# Side-chain requirements for a minibinder against a glyoxalase

The binding site on the glyoxalase from Microbacterium protaetiae poses a problem of mixed chemistry. Its strands and loops expose hydrophobic side chains among acidic and basic ones, so a binder must cover nonpolar surface without burying unpaired charges. All structures and outcomes described here are computational estimates, and none has been measured.

Target sequence: MLVKRVNVKTALHRIVISVRSTQAAVGFYRDLLGLTTEAGPQMTRLSDRTIEILLHERSSRPSDLSVALSFRVADLDETCSTWERSGGTVVDPPEQQPWGEWTAVVREPDGHLVCLTQ

Starting binder, 69 residues: SKEEIREEIRILQDEAQELQEEKAEADREFRASGGGASSQALKSYIFLLIIAIAHLKAEILDLEIELNN

This is the structural model for those sequences.
């Protein structure tokens, strides 16, 4: 039996997030989470140094994702408190996991769940 | 109807409780394991439970808003 391996390395390249309002989404991703933004002709680009995140404004409600985004933040308690003061939803408040990491789950302006870690 | 919404909330709450109990057991197993290779698989599983529970909680929140309209 002969099997030849394909030597193609797959890498995550881009995530597209459908949003109802670019301004609201920038409030979460740039202003709260600190991602870098670049405005473009048809969509806003966000970056965390390794992954491009494209905000695509649409009129329909975005569907739930089967995959949740996870971001490491410098101060989880403050990030969650700031989000709540802005009218945002914290679904799961900061909780320490048995390996010592702190996690929370928030809802970003288009209803996607986002995991935040510290 | 509001009664149908209340029933759906009860179903989701029961499912969330089952997953919370599963997570509590996985947390105990992780603490007992001492951090070996099986601990990494268990950590990944705990992350999946966190997300699954959060989805149920979010759905309940949406139904509670609908119930109060």
């Amino acid at each position: 039996m002969l099997v030849k391996r394909v030597n193609v390395k797959t890498a995550l390249h881009r995530i597209v997030i459908s949003v109802r309002s670019t301004q609201a989404a920038v409030g979460f991703y740039r202003d709260l989470l600190g991602l870098t933004t670049e405005a473009g002709p048809q969509m806003t680009r966000l970056s965390d140094r390794t992954i491009e995140i494209l905000l695509h404004e649409r009129s329909s409600r975005p569907s739930d994702l089967s995959v949740a985004l996870s971001f490491r933040v410098a101060d989880l308690d403050e990030t969650c408190s700031t989000w709540e003061r802005s009218g945002g939803t914290v679904v799961d408040p900061p909780e320490q996991q048995p390996w010592g990491e702190w996690t929370a789950v928030v809802r970003e302006p288009d209803g996607h769940l986002v995991c935040l870690t510290q | 109807s509001k009664e149908e919404i209340r029933e759906e909330i009860r179903i989701l709450q029961d499912e969330a409780q089952e997953l919370q109990e599963e997570k509590a057991e996985a947390d105990r197993e992780f603490r007992a394991s001492g951090g070996g290779a099986s601990s990494q698989a268990l950590k990944s599983y705990i992350f999946l439970l966190i997300i699954a529970i959060a989805h149920l909680k979010a759905e309940i929140l949406d139904l509670e808003i609908e119930l109060n309209n």

Each variant is built from and compared with the parent, the best design so far. Only a superior variant passes on its replacements. Binder positions 30 and 31 lie on helix 1, and the other replaced positions on helix 2.

## Contacts around target Trp99 and Arg107

In Phe30→Met/Ala58→Leu, the original phenylalanine rests on target Pro98 and Trp99, and the alanine grazes target Val91, Arg107 and Leu113. The variant is inferior by the score. Met30 keeps both partners, while Leu58 presses against all three and adds target Leu65 as the binder shifts. These fuller contacts do not explain the decline.

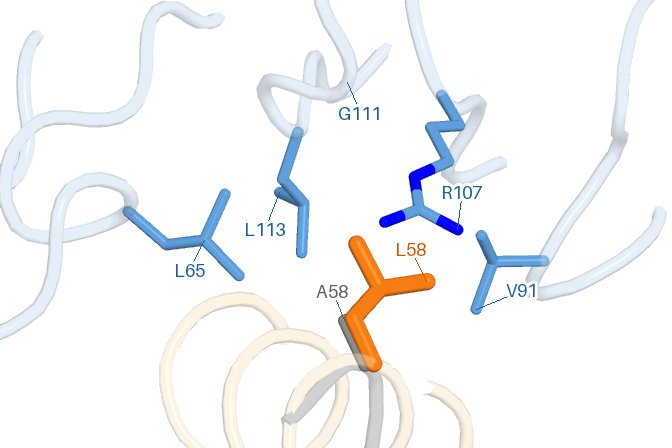
Ala58→Leu near target Leu65, Val91, Arg107 and Leu113 (blue), with the old side chain in gray overlaid on the new pose and the new one in orange. The close-ups each come from a single predicted structure, whose polar contacts are dashed; the description keeps to bonds found in a majority of the models.

Asp62→Glu lengthens a side chain that forms a salt bridge with target Arg107. This is predicted to be harmful. Glu62 retains the charge but hardly meets the arginine, suggesting that the bridge depends on side-chain length.

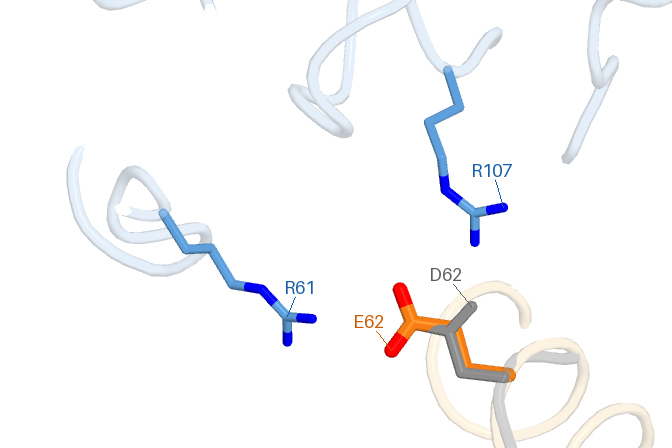
Asp62→Glu with target Arg61 and Arg107.

Ala54→Asp/Asp62→Glu repeats that replacement and also changes an alanine lying against target Val105. The result is far inferior by the score, and the binder cannot be placed reliably. Since Glu62 alone costs less, Asp54 probably adds a penalty for holding a charge against nonpolar surface.

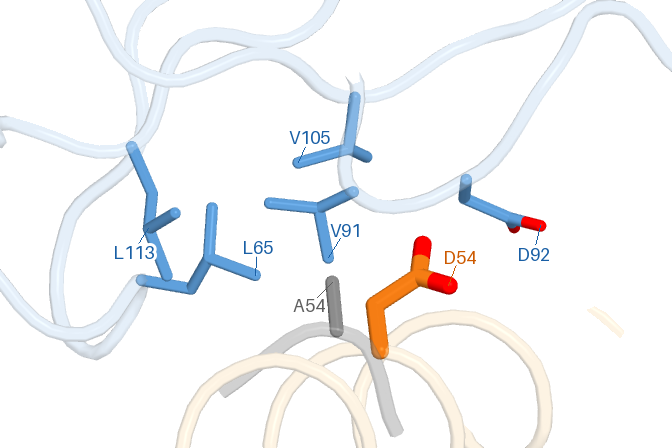
Ala54→Asp with target Val91, Asp92, Val105 and Leu113.

Ile46→Gln/Phe47→Val alters an isoleucine touching target Trp99 and a phenylalanine with no consistent partner. The pair is predicted to be harmless, though it brings no gain. Both new residues meet Trp99 in a shifted pose, perhaps offsetting the lost salt bridge from binder Lys23 to target Glu95.

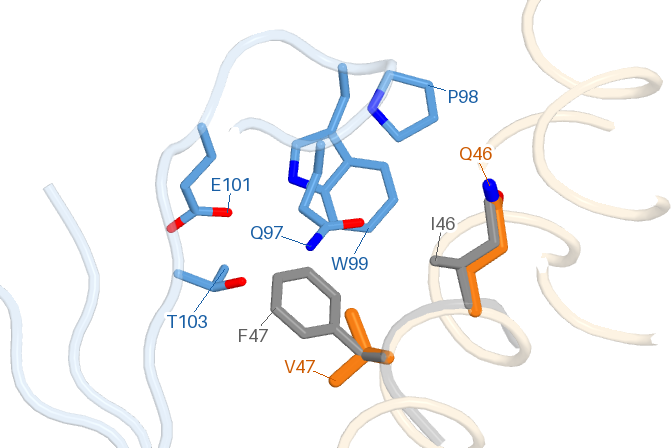
Ile46→Gln/Phe47→Val with target Gln97, Pro98 and Trp99.

## Helix 2 along the target strands

Ala41→Phe enlarges a residue that has no stable target contact. The variant is superior by the score and becomes the parent. Phe41 also lacks a steady partner, and the bridge from binder Lys23 to target Glu95 disappears, so the contacts leave the gain unexplained.

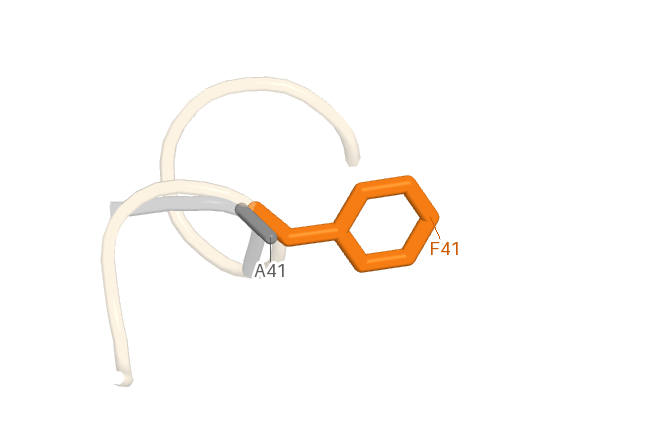
Ala41→Phe, with no target residue near enough to draw.

In this parent, binder Phe47 lies against target Cys115 and binder Leu61 brushes target Thr89. Phe47→Asp/Leu61→Ile is predicted to be very harmful. The binder moves, Asp47 contacts target Trp99 and pairs with target Arg14, and Ile61 finds no steady partner. The new salt bridge may be a poor exchange for an aromatic ring on the strands.

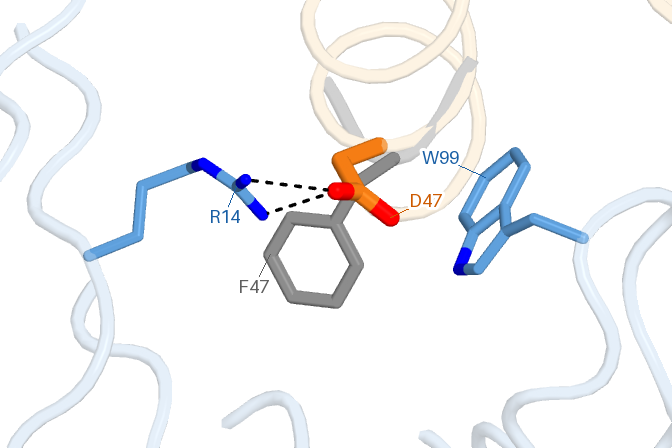
Phe47→Asp with target Arg14 and Trp99, the old binder overlaid on the new pose.

Ile51→Val/His55→Met replaces an isoleucine that skims target Leu113 and Cys115 and a histidine resting on target Leu65 and Leu113. Predicted to be helpful, both replacements are carried forward. In an altered pose, Val51 sits on target Val16 and Cys115, and Met55 spans target Val16, Ser66, Val67, Ala68 and Leu113. A smaller branched residue and a flexible nonpolar one may together seat the helix better.

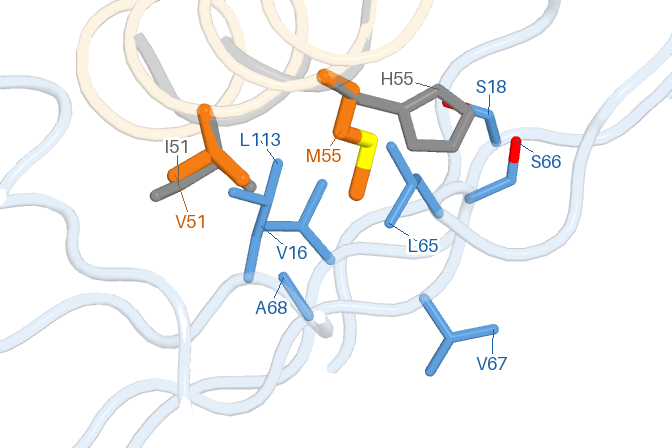
Ile51→Val/His55→Met with target Val16, Val67, Ala68 and Leu113, the old binder overlaid on the new pose.

## Charged margins and neighboring packing

Glu59→Asp/Asp62→Glu exchanges two acids. Binder Glu59 pairs with target Arg58, hydrogen-bonds to target Ser63 and touches target Leu65, while binder Asp62 pairs with target Arg107. By the score, the variant is inferior. Asp59 keeps its polar bonds but loses its packing, and Glu62 again fails to form the bridge, which could suffice to explain the result.

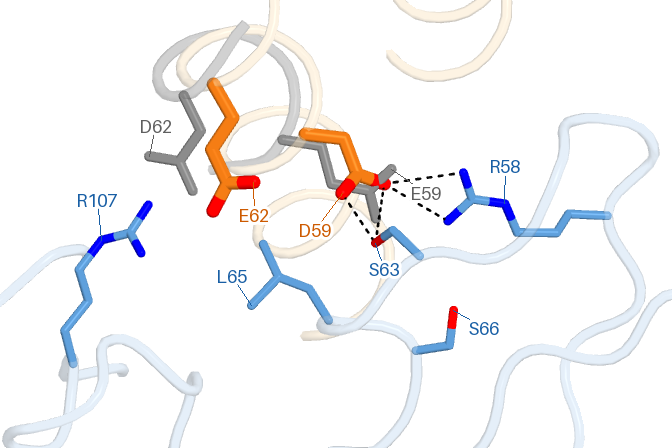
Glu59→Asp/Asp62→Glu with target Arg58, Ser63, Leu65 and Arg107.

Gln40→Asp/Leu48→Ala changes a glutamine in marginal contact with target Arg45 and Glu52 and a leucine against target Met43, Leu54 and His56. This variant is superior by the score and takes over as parent. Asp40 forms a salt bridge with Arg45 despite the nearby Glu52, and Ala48 still reaches Leu54 and His56. Binder Glu15 also gains a bridge to target Arg58. Charge pairing, reduced bulk or both may be responsible.

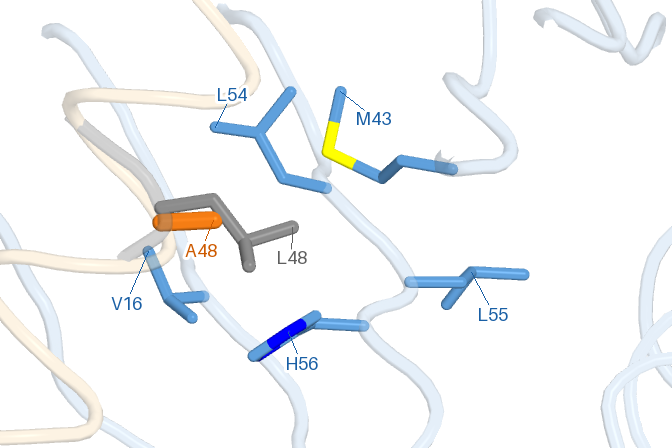
Leu48→Ala with target Met43, Leu54 and His56.

Binder Arg31 leans on target Pro98, and binder Val51 on target Val16 and Cys115. Arg31→Gln/Val51→Tyr is predicted to be harmful. Gln31 nearly loses the proline, whereas Tyr51 adds target Ala68 and Leu113 and a hydrogen bond to the backbone of target Leu65. Binder Met55 loses target Ser66 and Val67, so the ring may be crowding its neighbor.

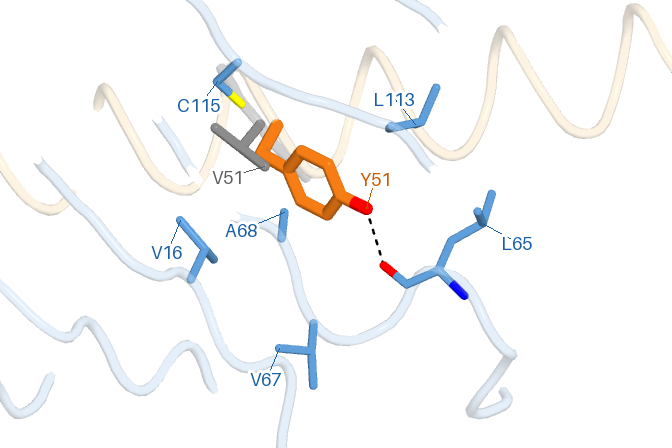
Val51→Tyr with target Val16, Leu65, Ala68, Leu113 and Cys115.

Lys43→Glu reverses the charge of a residue lying on target Trp99. The score is essentially unchanged, and the parent stays. Glu43 keeps that contact, hydrogen-bonds to the tryptophan and pairs with target Arg14, but repulsion from target Glu101 may cancel the benefit.

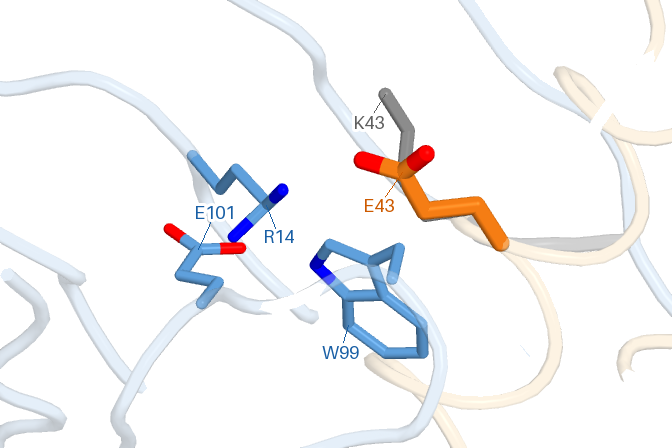
Lys43→Glu with target Arg14, Trp99 and Glu101.

## The C-terminal part of helix 2

Lys57→Asn/Ala58→Phe removes a lysine that touches target Val91 and pairs with target Asp92, along with an alanine against target Leu113. The variant is far inferior by the score and has no dependable binding pose. Loss of the bridge and crowding by the ring are both plausible causes.

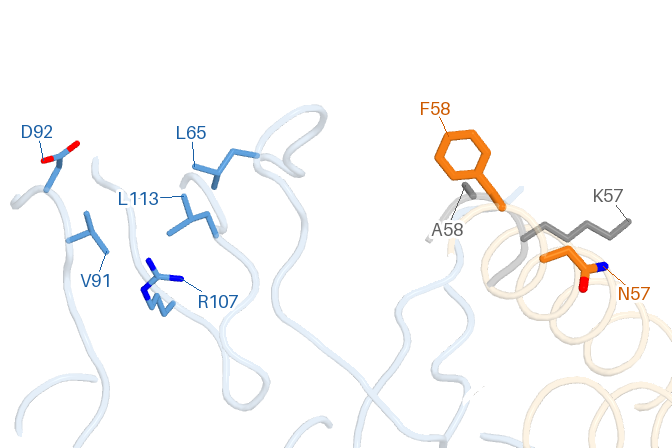
Lys57→Asn/Ala58→Phe with target Val91, Asp92 and Leu113.

In Leu56→Ala/Leu61→Met, the first leucine contacts target Arg58 and the second has no regular partner. The combination is predicted to be helpful and joins the parent. Ala56 only grazes Arg58, and Met61 just reaches target Arg107. Such light contacts offer no clear explanation.

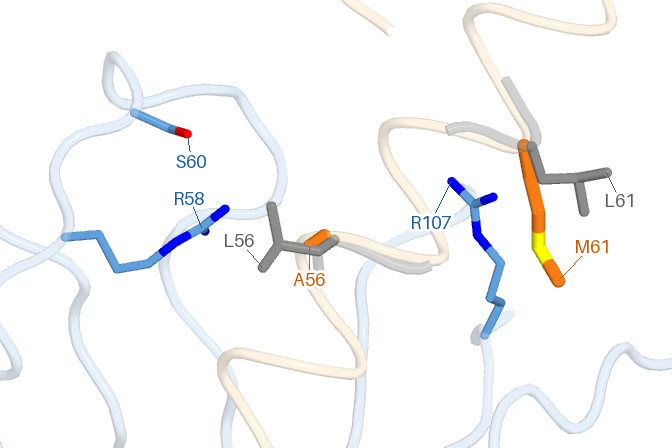
Leu56→Ala/Leu61→Met with target Arg58, Ser60 and Arg107.

Lys57→Tyr/Asp62→Ser replaces the salt-bridge partners of target Asp92 and Arg107. It is predicted to be strongly harmful, and no trustworthy pose emerges. These charge pairs probably help position the helix, although their separate contributions are unresolved.

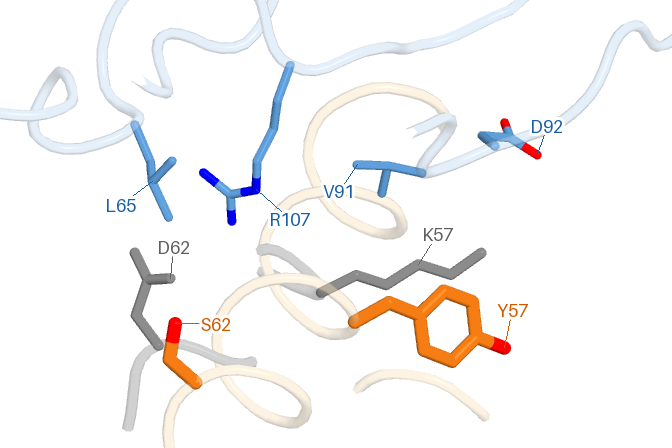
Lys57→Tyr/Asp62→Ser with target Val91, Asp92 and Arg107.

## The nonpolar patch and its flanks

Asp40→Gln/Met55→His restores two starting residues, replacing the acid paired with target Arg45 and the methionine covering target Leu65, Ser66, Val67 and Leu113. By the score, this is far inferior. Gln40 scarcely reaches Arg45, His55 retains only the leucines, and binder Val51 loses target Cys115. Weaker charge pairing and packing may both contribute.

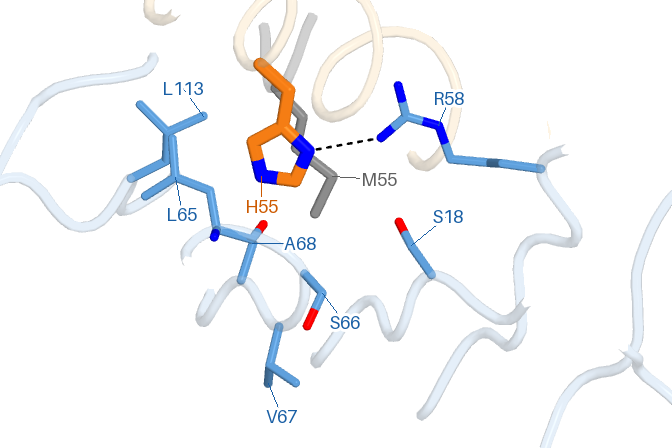
Met55→His with target Leu65, Ser66, Val67 and Leu113.

Ala54→Gly deletes the methyl group facing target Val105. The replacement is predicted to be harmless but is not kept. Gly54 lightly contacts target Val91, Asp92, Val105 and Leu113, while binder Ala58 trades Leu113 for target Leu65 and Arg107. Being small and uncharged appears to be enough at position 54.

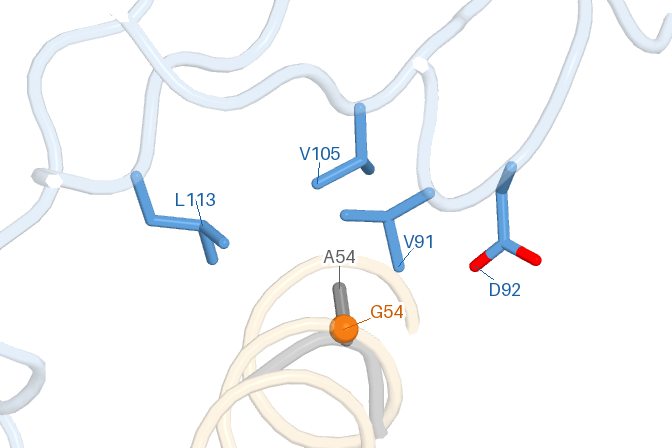
Ala54→Gly with target Val91, Asp92, Val105 and Leu113.

Ala48→Met/Met55→Trp enlarges the alanine on target Leu54 and His56 and the methionine on target Leu65 through Val67 and Leu113. The pair is predicted to be very harmful. Met48 touches target Met43 and His56, Trp55 leaves the patch for target Arg58, and binder Phe47 loses target Thr103 and Thr117. The added bulk probably disturbs the fit against the strands.

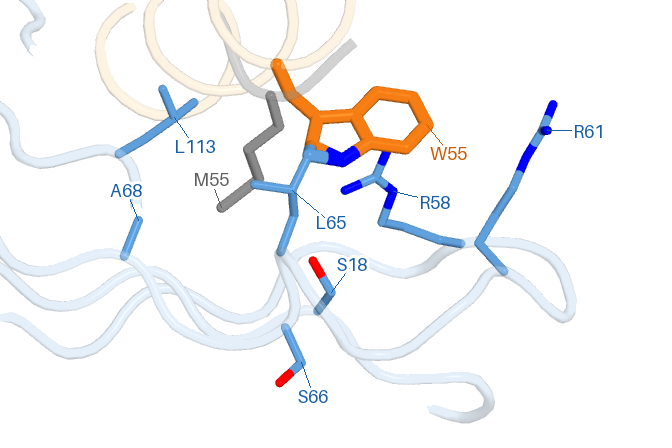
Met55→Trp with target Arg58, Leu65, Ser66 and Leu113.

## The assembled interface

The best design carries Gln40→Asp/Ala41→Phe/Leu48→Ala/Ile51→Val/His55→Met/Leu56→Ala/Leu61→Met. It is far superior to the start by the score, and its interface is predicted with confidence.

Final sequence: SKEEIREEIRILQDEAQELQEEKAEADREFRASGGGASSDFLKSYIFALIVAIAMAKAEIMDLEIELNN

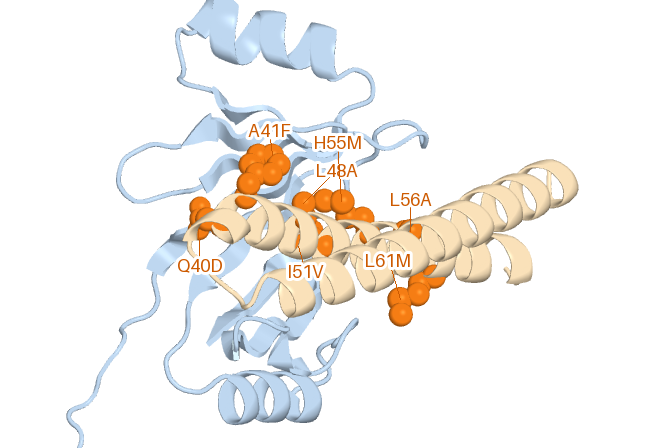
The final complex, with the target in pale blue, the binder in pale orange and side chains that differ from the start as orange spheres.

The predictions favor a nonpolar face on helix 2. Aromatic Phe47 covers strand residues including target Val16, Thr103 and Cys115, compact Val51 sits beside it, and flexible Met55 reaches target Leu65 through Val67. Binder Phe41 extends this face to target Glu38 through Gly40, Met43 and Arg45. Small residues suit binder positions 48, 54 and 58, while binder Phe30 on helix 1 rests on target Pro98 and Trp99.

Around this face, the predictions favor complementary charges: binder Glu15 and Glu59 with target Arg58, and binder Asp40, Lys57 and Asp62 with target Arg45, Asp92 and Arg107, respectively. They argue most directly against glutamate at binder position 62. On the less certain evidence of paired replacements, they also disfavor acids at 47 and 54, large rings at 51, 55 and 58, and loss of the charges at 40, 57 and 62.